Binder substitutions against a DUF3800 domain-containing protein

The target was a DUF3800 domain-containing protein from Frondihabitans sp. PAMC 28766.

Target sequence: MPKRRVFIDETKAREYLLVAAIIPSHGTDRARQAMRTLLLRGQPRVHMKKESDSRRRKVLSVIAEIQPLVVIYRAGAPHRTDLIRREKCLRAIARDLLADGETHLFIETDETLIRRDRQCLVDALHGAAPTATYEHRTAAAEPLLSIPDAVAWAWARGGDWRRRIEGVVHTAVDV

Starting minibinder: MRFRGNSPAGRRRRAAFIRELTRAYEVFYAAFSAALARAARNGSISSEDLEAILSLLYRLFERRVRKLARLYQ

In silico complex, binder last:
Amino acid sequence: MPKRRVFIDETKAREYLLVAAIIPSHGTDRARQAMRTLLLRGQPRVHMKKESDSRRRKVLSVIAEIQPLVVIYRAGAPHRTDLIRREKCLRAIARDLLADGETHLFIETDETLIRRDRQCLVDALHGAAPTATYEHRTAAAEPLLSIPDAVAWAWARGGDWRRRIEGVVHTAVDV
Amino acid sequence: MRFRGNSPAGRRRRAAFIRELTRAYEVFYAAFSAALARAARNGSISSEDLEAILSLLYRLFERRVRKLARLYQ
Repeated sequence: MPKRRVFIDETKAREYLLVAAIIPSHGTDRARQAMRTLLLRGQPRVHMKKESDSRRRKVLSVIAEIQPLVVIYRAGAPHRTDLIRREKCLRAIARDLLADGETHLFIETDETLIRRDRQCLVDALHGAAPTATYEHRTAAAEPLLSIPDAVAWAWARGGDWRRRIEGVVHTAVDV
Repeated sequence: MRFRGNSPAGRRRRAAFIRELTRAYEVFYAAFSAALARAARNGSISSEDLEAILSLLYRLFERRVRKLARLYQ
């Protein structure tokens, strides 16, 4: 049984980031329930870009109480395309977070990238973590995927927004 | 290979390596300390959950140290 769950989301708004939020496996149900309490009636998911500032502050406060461990992967100008940037970030995530075989990874679904993501993870691990597992989900199906979305948004905005969640961000890695 | 410690460039490279190692340790220590403080404050975090986070922090630090060693090799 994996010790941890990791939830990742991509953002390209200002710079390319792949954000990983790490939660101990026994803490995921409580964290999921906390994220569900943020949903408005009829709202399928929390998406920071579409929230009011008042709602954004509440979302970040809940995430700060959950205390996920967050690692931000940045891929900058040396990489020619966002597809290459994604690959480099995923390889780093695999080596950093999956290689001990004690992590299950949730990836926000992009139907056009499922096979490429899988191949990238398999290649990066080279069989080093045969018990590591991963799956693609939407944030509507897995509310914890809204955590990396919110952290990415707040981090990119800077100022007070970043201060509200920087306590959960362990480090930012340039790939 | 060795640092070229006696030249100005060698001294700068050695200083940069030590500075990067120090930063890596500070990042690790801050996260480790925060996890312990949270465990003390919460009172209900299990030893298993705490270990799951601490072991990952050790792994991230170890990998960063190895990467820096290769870079300054």

All structures and binding effects described here were computed, not measured, and may be mistaken.

Trial 1. The binder substitutions F3E/A34K improved predicted binding. Position 3, in a loop, stayed clear of the target with either side chain. On helix 1, alanine 34 had made no lasting contact, whereas lysine reached far enough to hydrogen-bond with target Q67 and the backbone of G167. Those bonds may explain the gain, though the two changes were not tested apart. This design became the parent sequence.

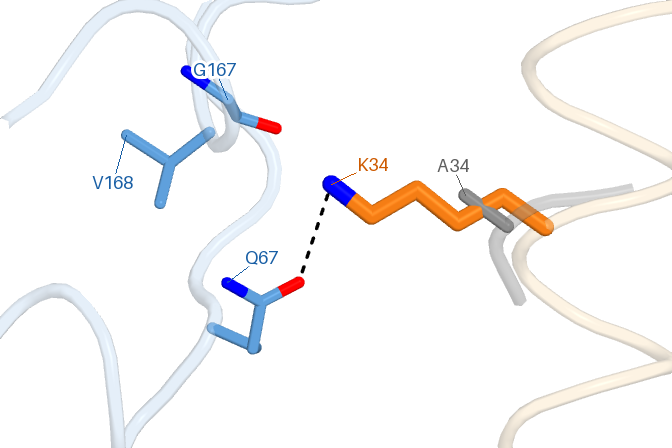
A34K is shown with target Q67, G167 and V168, with the old side chain in gray, the new one in orange and target residues in blue. Only one of the repeated predictions is pictured each time, with dashes for its possible hydrogen bonds; some don't hold up in repeat predictions, and the text doesn't count them.

Trial 2. E26R/L71R left predicted binding essentially unchanged. Neither binder position, one on each helix, engaged the target before or after, which probably explains why even a charge reversal mattered so little. The parent sequence was kept.

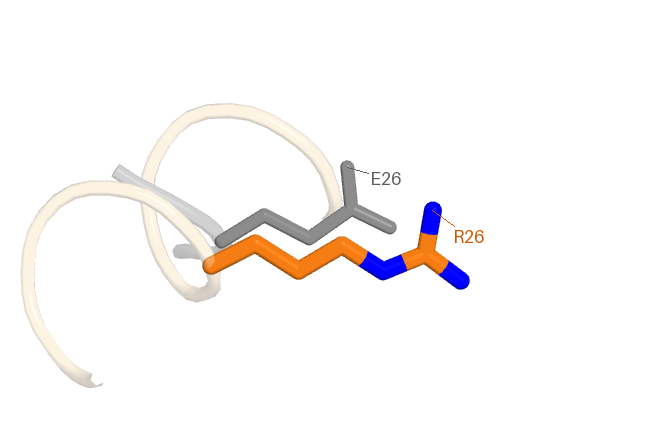
E26R is shown with no target residue near enough to be drawn.

Trial 3. Predicted affinity fell with A52V/R59E/L60M, all on helix 2. Binder R59 had formed a salt bridge with target D100 and a hydrogen bond to the D96 backbone; glutamate lost both and put one negative charge beside another. Valine 52 touched target K3 and P24 but lacked alanine's backbone hydrogen bond to target R4, and methionine 60 lay against H170 instead of D96. Charge repulsion was a plausible culprit, though not the only one, and the parent sequence stayed.

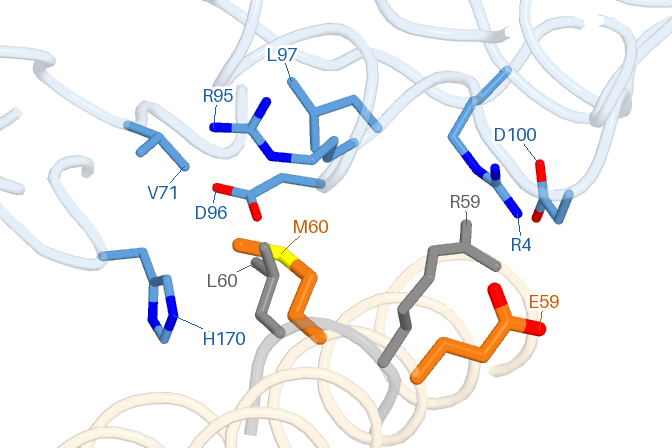
R59E and L60M are shown among target residues including R95, D96, D100 and H170.

Trial 4. A31P/R63G was strongly disfavored by the calculation and was dropped. Binder R63 had rested against target R95 and D96, forming a salt bridge with the latter, and glycine kept none of this. Proline 31 gave up a faint contact with target H170, and binder K34 lost its hydrogen bonds. Proline and glycine both tend to destabilize helices, so the fold may have suffered too.

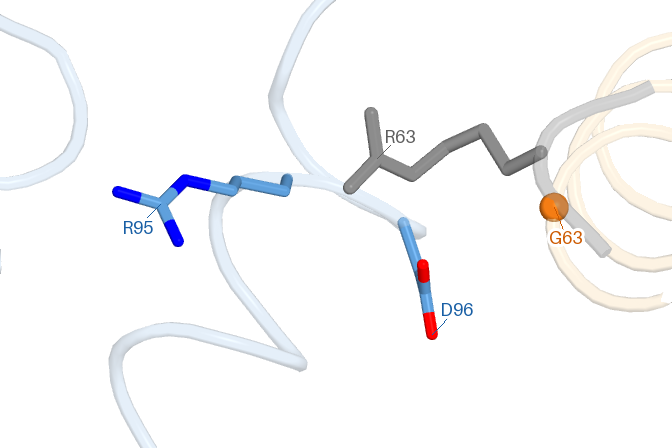
R63G is shown with target R95 and D96.

Trial 5. A31R/E51F was expected to reduce affinity. Arginine 31 did more than alanine had, lying against target L69 and H170 and hydrogen-bonding to the backbone of G167 and V169. On helix 2, however, phenylalanine 51 only grazed target K3, where glutamate had formed a salt bridge. Losing that charge pair may have outweighed the new contacts, and neither substitution was kept.

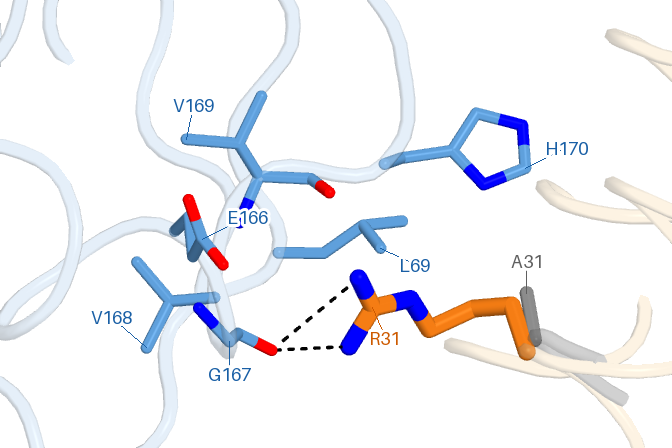
A31R is shown with target L69 and the stretch from E166 to H170.

Trial 6. The calculation was largely indifferent to V27D/R38N. Aspartate 27, like valine, only brushed the target around H170. Asparagine 38 kept arginine's contact with target Q67 and added a hydrogen bond to it. These helix 1 positions appeared to tolerate different chemistry, and the parent sequence remained in place.

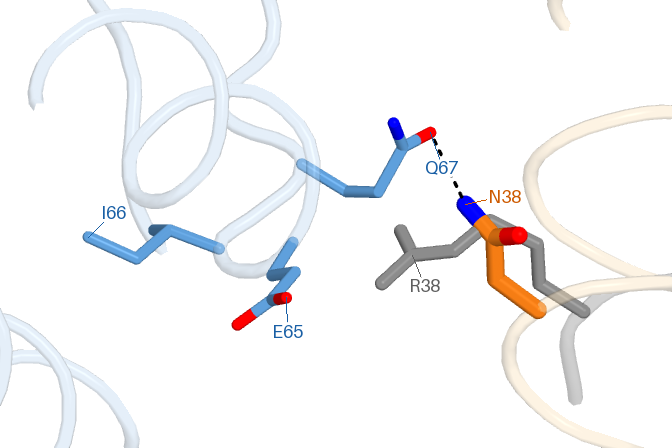
R38N is shown with target E65, I66 and Q67.

Trial 7. With K34R/R38N, predicted affinity again held about level. Arginine 34 preserved the hydrogen bond to the backbone of target G167 but not the one to Q67, while asparagine 38 still touched Q67. Either basic side chain can donate to a backbone carbonyl, which may be why the exchange made little difference. It was not carried forward.

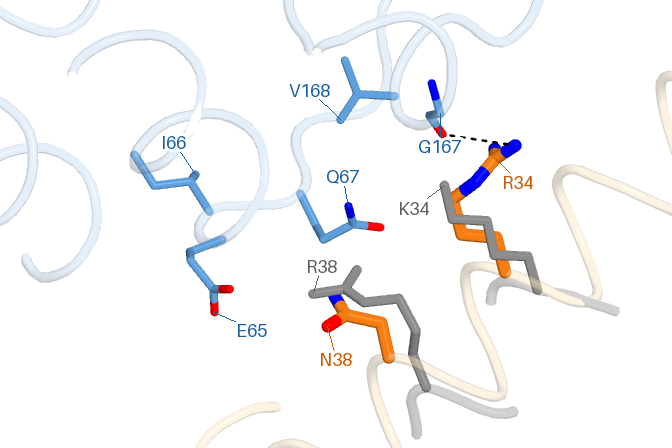
K34R and R38N are shown with target E65, I66, Q67, G167 and V168.

Trial 8. A52E/L57M sharply reduced predicted binding and was discarded. Methionine 57 met target L69 and H170 much as leucine had. Glutamate 52 gained a salt bridge with target R4, but the backbone hydrogen bond at that position disappeared, as did the bonds from binder E51 to target K3 and from binder S55 to target R4. The new charge pair seemed to come at the cost of a close fit.

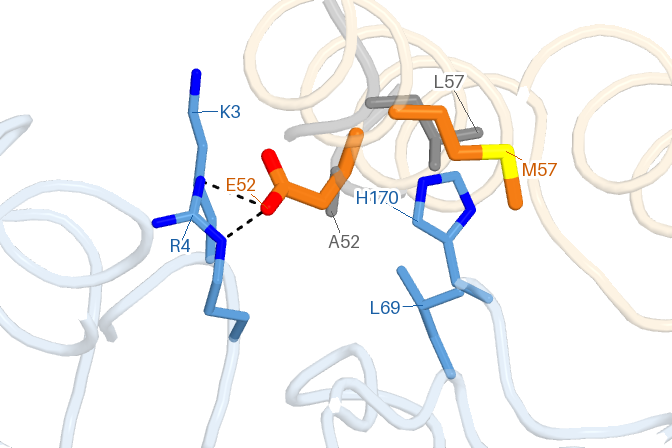
A52E and L57M are shown with target K3, R4, L69 and H170.

Trial 9. Predicted affinity fell steeply with R38T/L56V/L57Y. The binder could not be placed reliably on the target, so there were no new contacts to interpret. In the parent sequence, which was retained, L56 had nestled against target R4, I22 and L97, L57 against L69 and H170, and R38 against Q67. Shortening one leucine while giving its neighbor a bulky polar ring may have spoiled this largely hydrophobic patch.

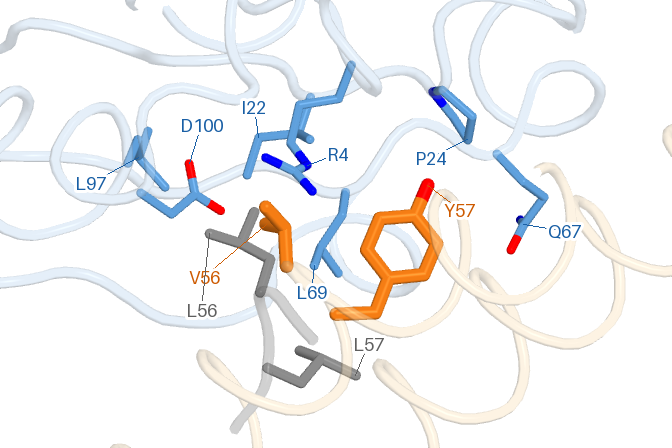
L56V and L57Y are shown with target residues including R4, I22, L69 and L97.

Trial 10. R38P/E48R/I53T was expected to reduce affinity greatly. Proline 38 lost contact with target Q67 and may have distorted helix 1. On helix 2, E48 had leaned on target H26 and I53 on P24, but arginine and threonine only skimmed those partners. All three sites loosened together, so none could be singled out, and the parent sequence stood.

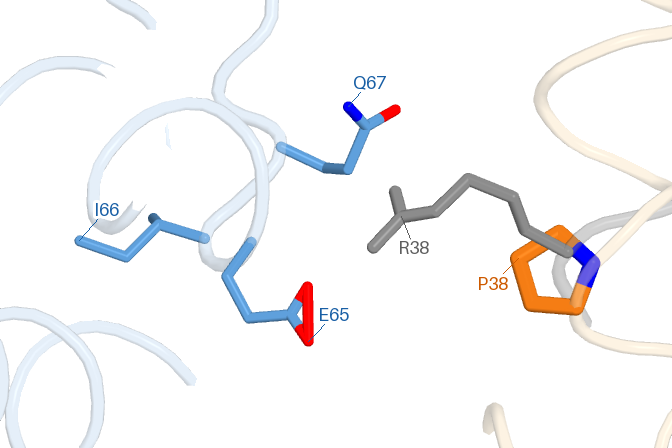
R38P is shown with target E65, I66 and Q67.

Trial 11. The calculation heavily disfavored E48A/A52N/L56F. Alanine 48 no longer reached target H26, while phenylalanine 56 kept the same partners as leucine. Asparagine 52 hydrogen-bonded to target R4 and the K3 backbone, yet its own backbone bond was lost, along with the bonds made by binder E51 and S55. As in trial 8, new polar contacts at position 52 came with the loss of established ones. The design was set aside.

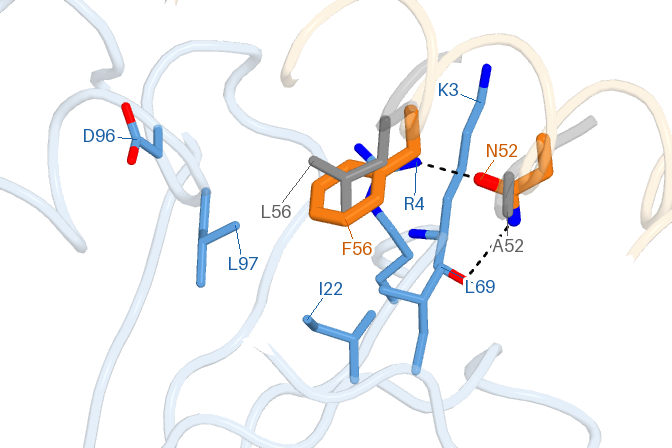
L56F and A52N are shown with target K3, R4, I22, L69, D96 and L97.

Trial 12. Predicted binding was about the same after K34T/R59N, so the parent sequence was kept. Threonine 34 made neither of lysine's hydrogen bonds, which cast doubt on their importance in trial 1. Asparagine 59 replaced the salt bridge to target D100 with a hydrogen bond. Together with trial 3, this suggested that a neutral donor could serve beside D100, whereas an acid suited it poorly.

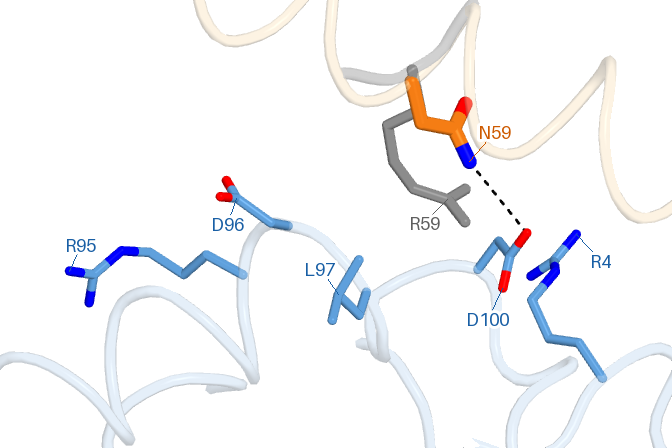
R59N is shown with target R4, R95, D96, L97 and D100.

Trial 13. V27A/A52W/L57F produced no clear change in predicted affinity, although the binder settled in a different position. Tryptophan 52 lay against target R4, I22 and L97, the patch L56 occupied in the parent sequence, and hydrogen-bonded to D100. Phenylalanine 57 added target T171 to leucine's partners, alanine 27 lost touch with the target, and binder E51 lost its salt bridge. A large residue at 52 thus seemed possible in a shifted arrangement, but the design was not adopted.

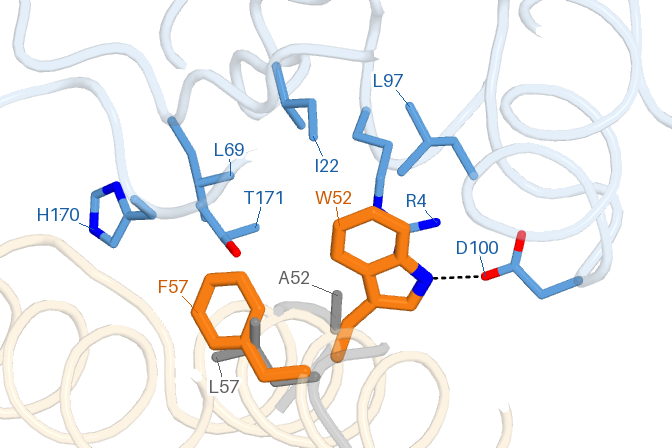
A52W and L57F are shown with target residues including R4, I22, L69, L97 and D100, with the old binder overlaid on the new pose.

Trial 14. A52V/S55E/L56F reduced predicted binding. Valine 52 again lacked the backbone hydrogen bond to target R4. Glutamate 55 gave up serine's bond to that arginine and paired with target K3, which binder E51 no longer held. Phenylalanine 56 extended its contacts to target L69, but the added hydrophobic surface apparently did not make up for the disturbed polar network. The parent sequence stayed.

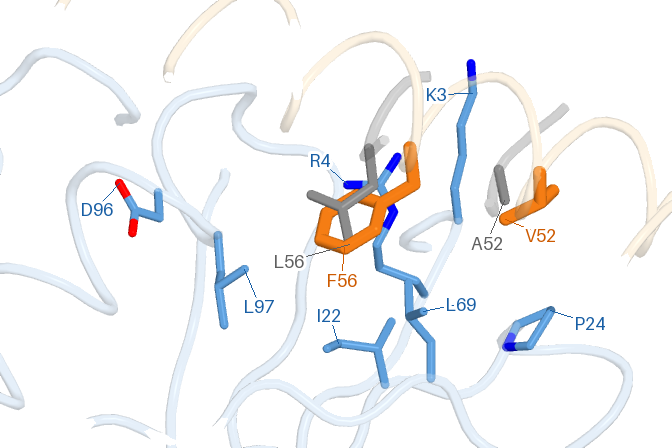
L56F and A52V are shown with target residues including K3, R4, I22, P24 and L69.

Trial 15. Predicted affinity rose with A31F/R38T/L56Q. Where alanine 31 had hardly reached target H170, phenylalanine spread over L69, V168, V169 and H170. Glutamine 56 kept contact with target R4 and L97, traded I22 for L69, and hydrogen-bonded to R4 and the D96 backbone, which leucine's side chain cannot do. Threonine 38 left the interface, while binder D49 gained bonds to the backbone of target H26 and G27. The ring and the amide were plausible contributors, though neither was isolated, and this became the parent sequence.

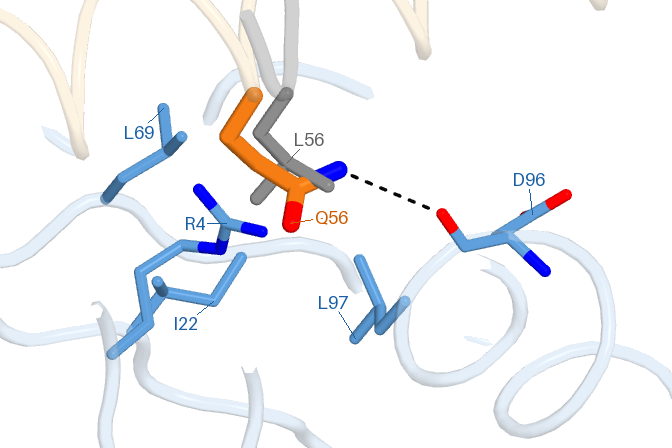
L56Q is shown with target R4, I22, L69, D96 and L97.

Trial 16. A52S/Q56L was disfavored relative to the new parent sequence and was not kept. Restoring leucine recovered the contact with target I22 but removed glutamine's hydrogen bonds. Serine 52 bonded to target R4 in place of alanine's backbone bond, while binder S55 lost its bond to that arginine and binder D49 its backbone bonds. The result was consistent with a preference for glutamine at 56, but the serine could equally have been responsible.

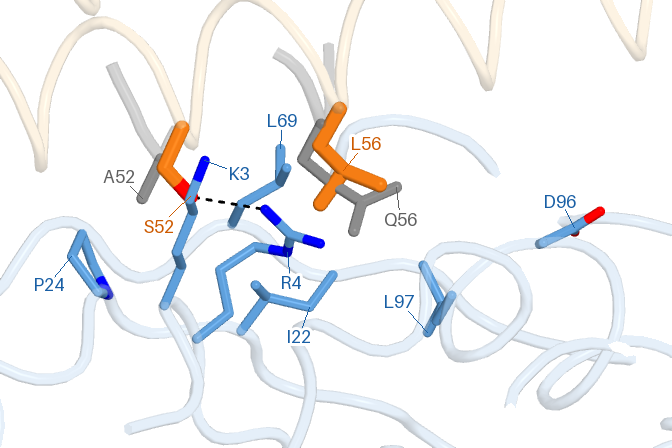
Q56L and A52S are shown with target residues including K3, R4, I22, D96 and L97.

Trial 17. The binder substitutions R4L/S44E/A52S greatly reduced predicted binding. Loop position 4 stayed away from the target, and loop position 44, previously unengaged, formed a salt bridge with target R30. Serine 52 bonded to target R4 through both backbone and side chain, but the binder shifted, losing its E51 salt bridge to target K3 and its D49 bonds to the target backbone. Those losses may have outweighed the gains, and the parent sequence was retained.

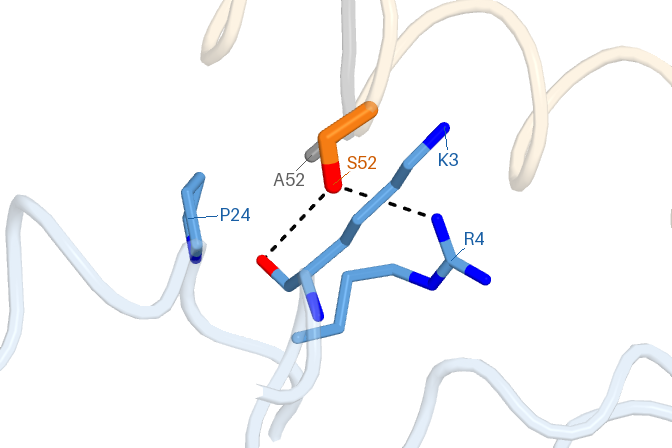
A52S is shown with target K3, R4 and P24.

The best design overall came from trial 15 and carried F3E/A31F/A34K/R38T/L56Q. Its predicted binding was greatly improved over the start, and its interface was modelled with confidence.

Final minibinder: MRERGNSPAGRRRRAAFIRELTRAYEVFYAFFSKALATAARNGSISSEDLEAILSQLYRLFERRVRKLARLYQ

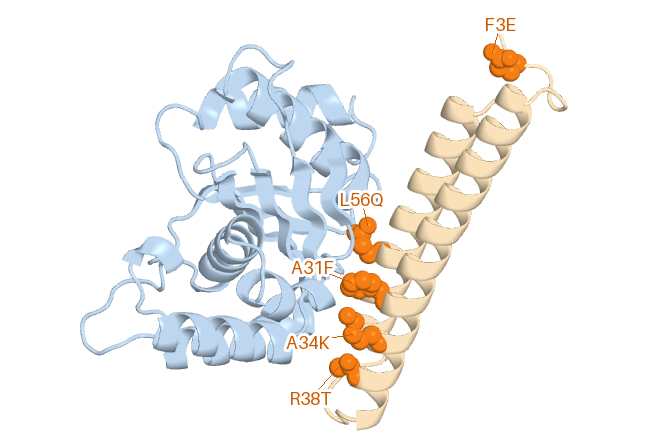
The final complex is shown with the target in pale blue, the binder in pale orange and the side chains that differ from the start as orange spheres.

For this target, the predictions favored an interface carried mainly by binder helix 2. Near the target's N-terminus, they favored an acid at 51 for target K3, alanine at 52 with its backbone bonded to target R4, and serine at 55 for the same arginine. No design that replaced A52 came out ahead, although each carried other substitutions too. Binder E48, D49 and hydrophobic I53 covered target P24 and H26.

Further along, the favored design had glutamine at 56, offering both nonpolar contact and hydrogen bonds, and leucine at 57 against target L69. Binder L60 lay against target D96 and H170, and arginines 59 and 63 paired with target D100 and D96, although asparagine appeared tolerable at 59. On helix 1, the best combination placed an aromatic ring at 31 over target L69 and V168 to H170, while positions 27, 34 and 38 were more permissive.

The calculations disfavored designs with an acid facing target D100, a hydrophobic residue at 51, or proline or glycine within the helices. They also suggested avoiding a new salt bridge or hydrogen bond when it comes at the expense of the network around target K3 and R4.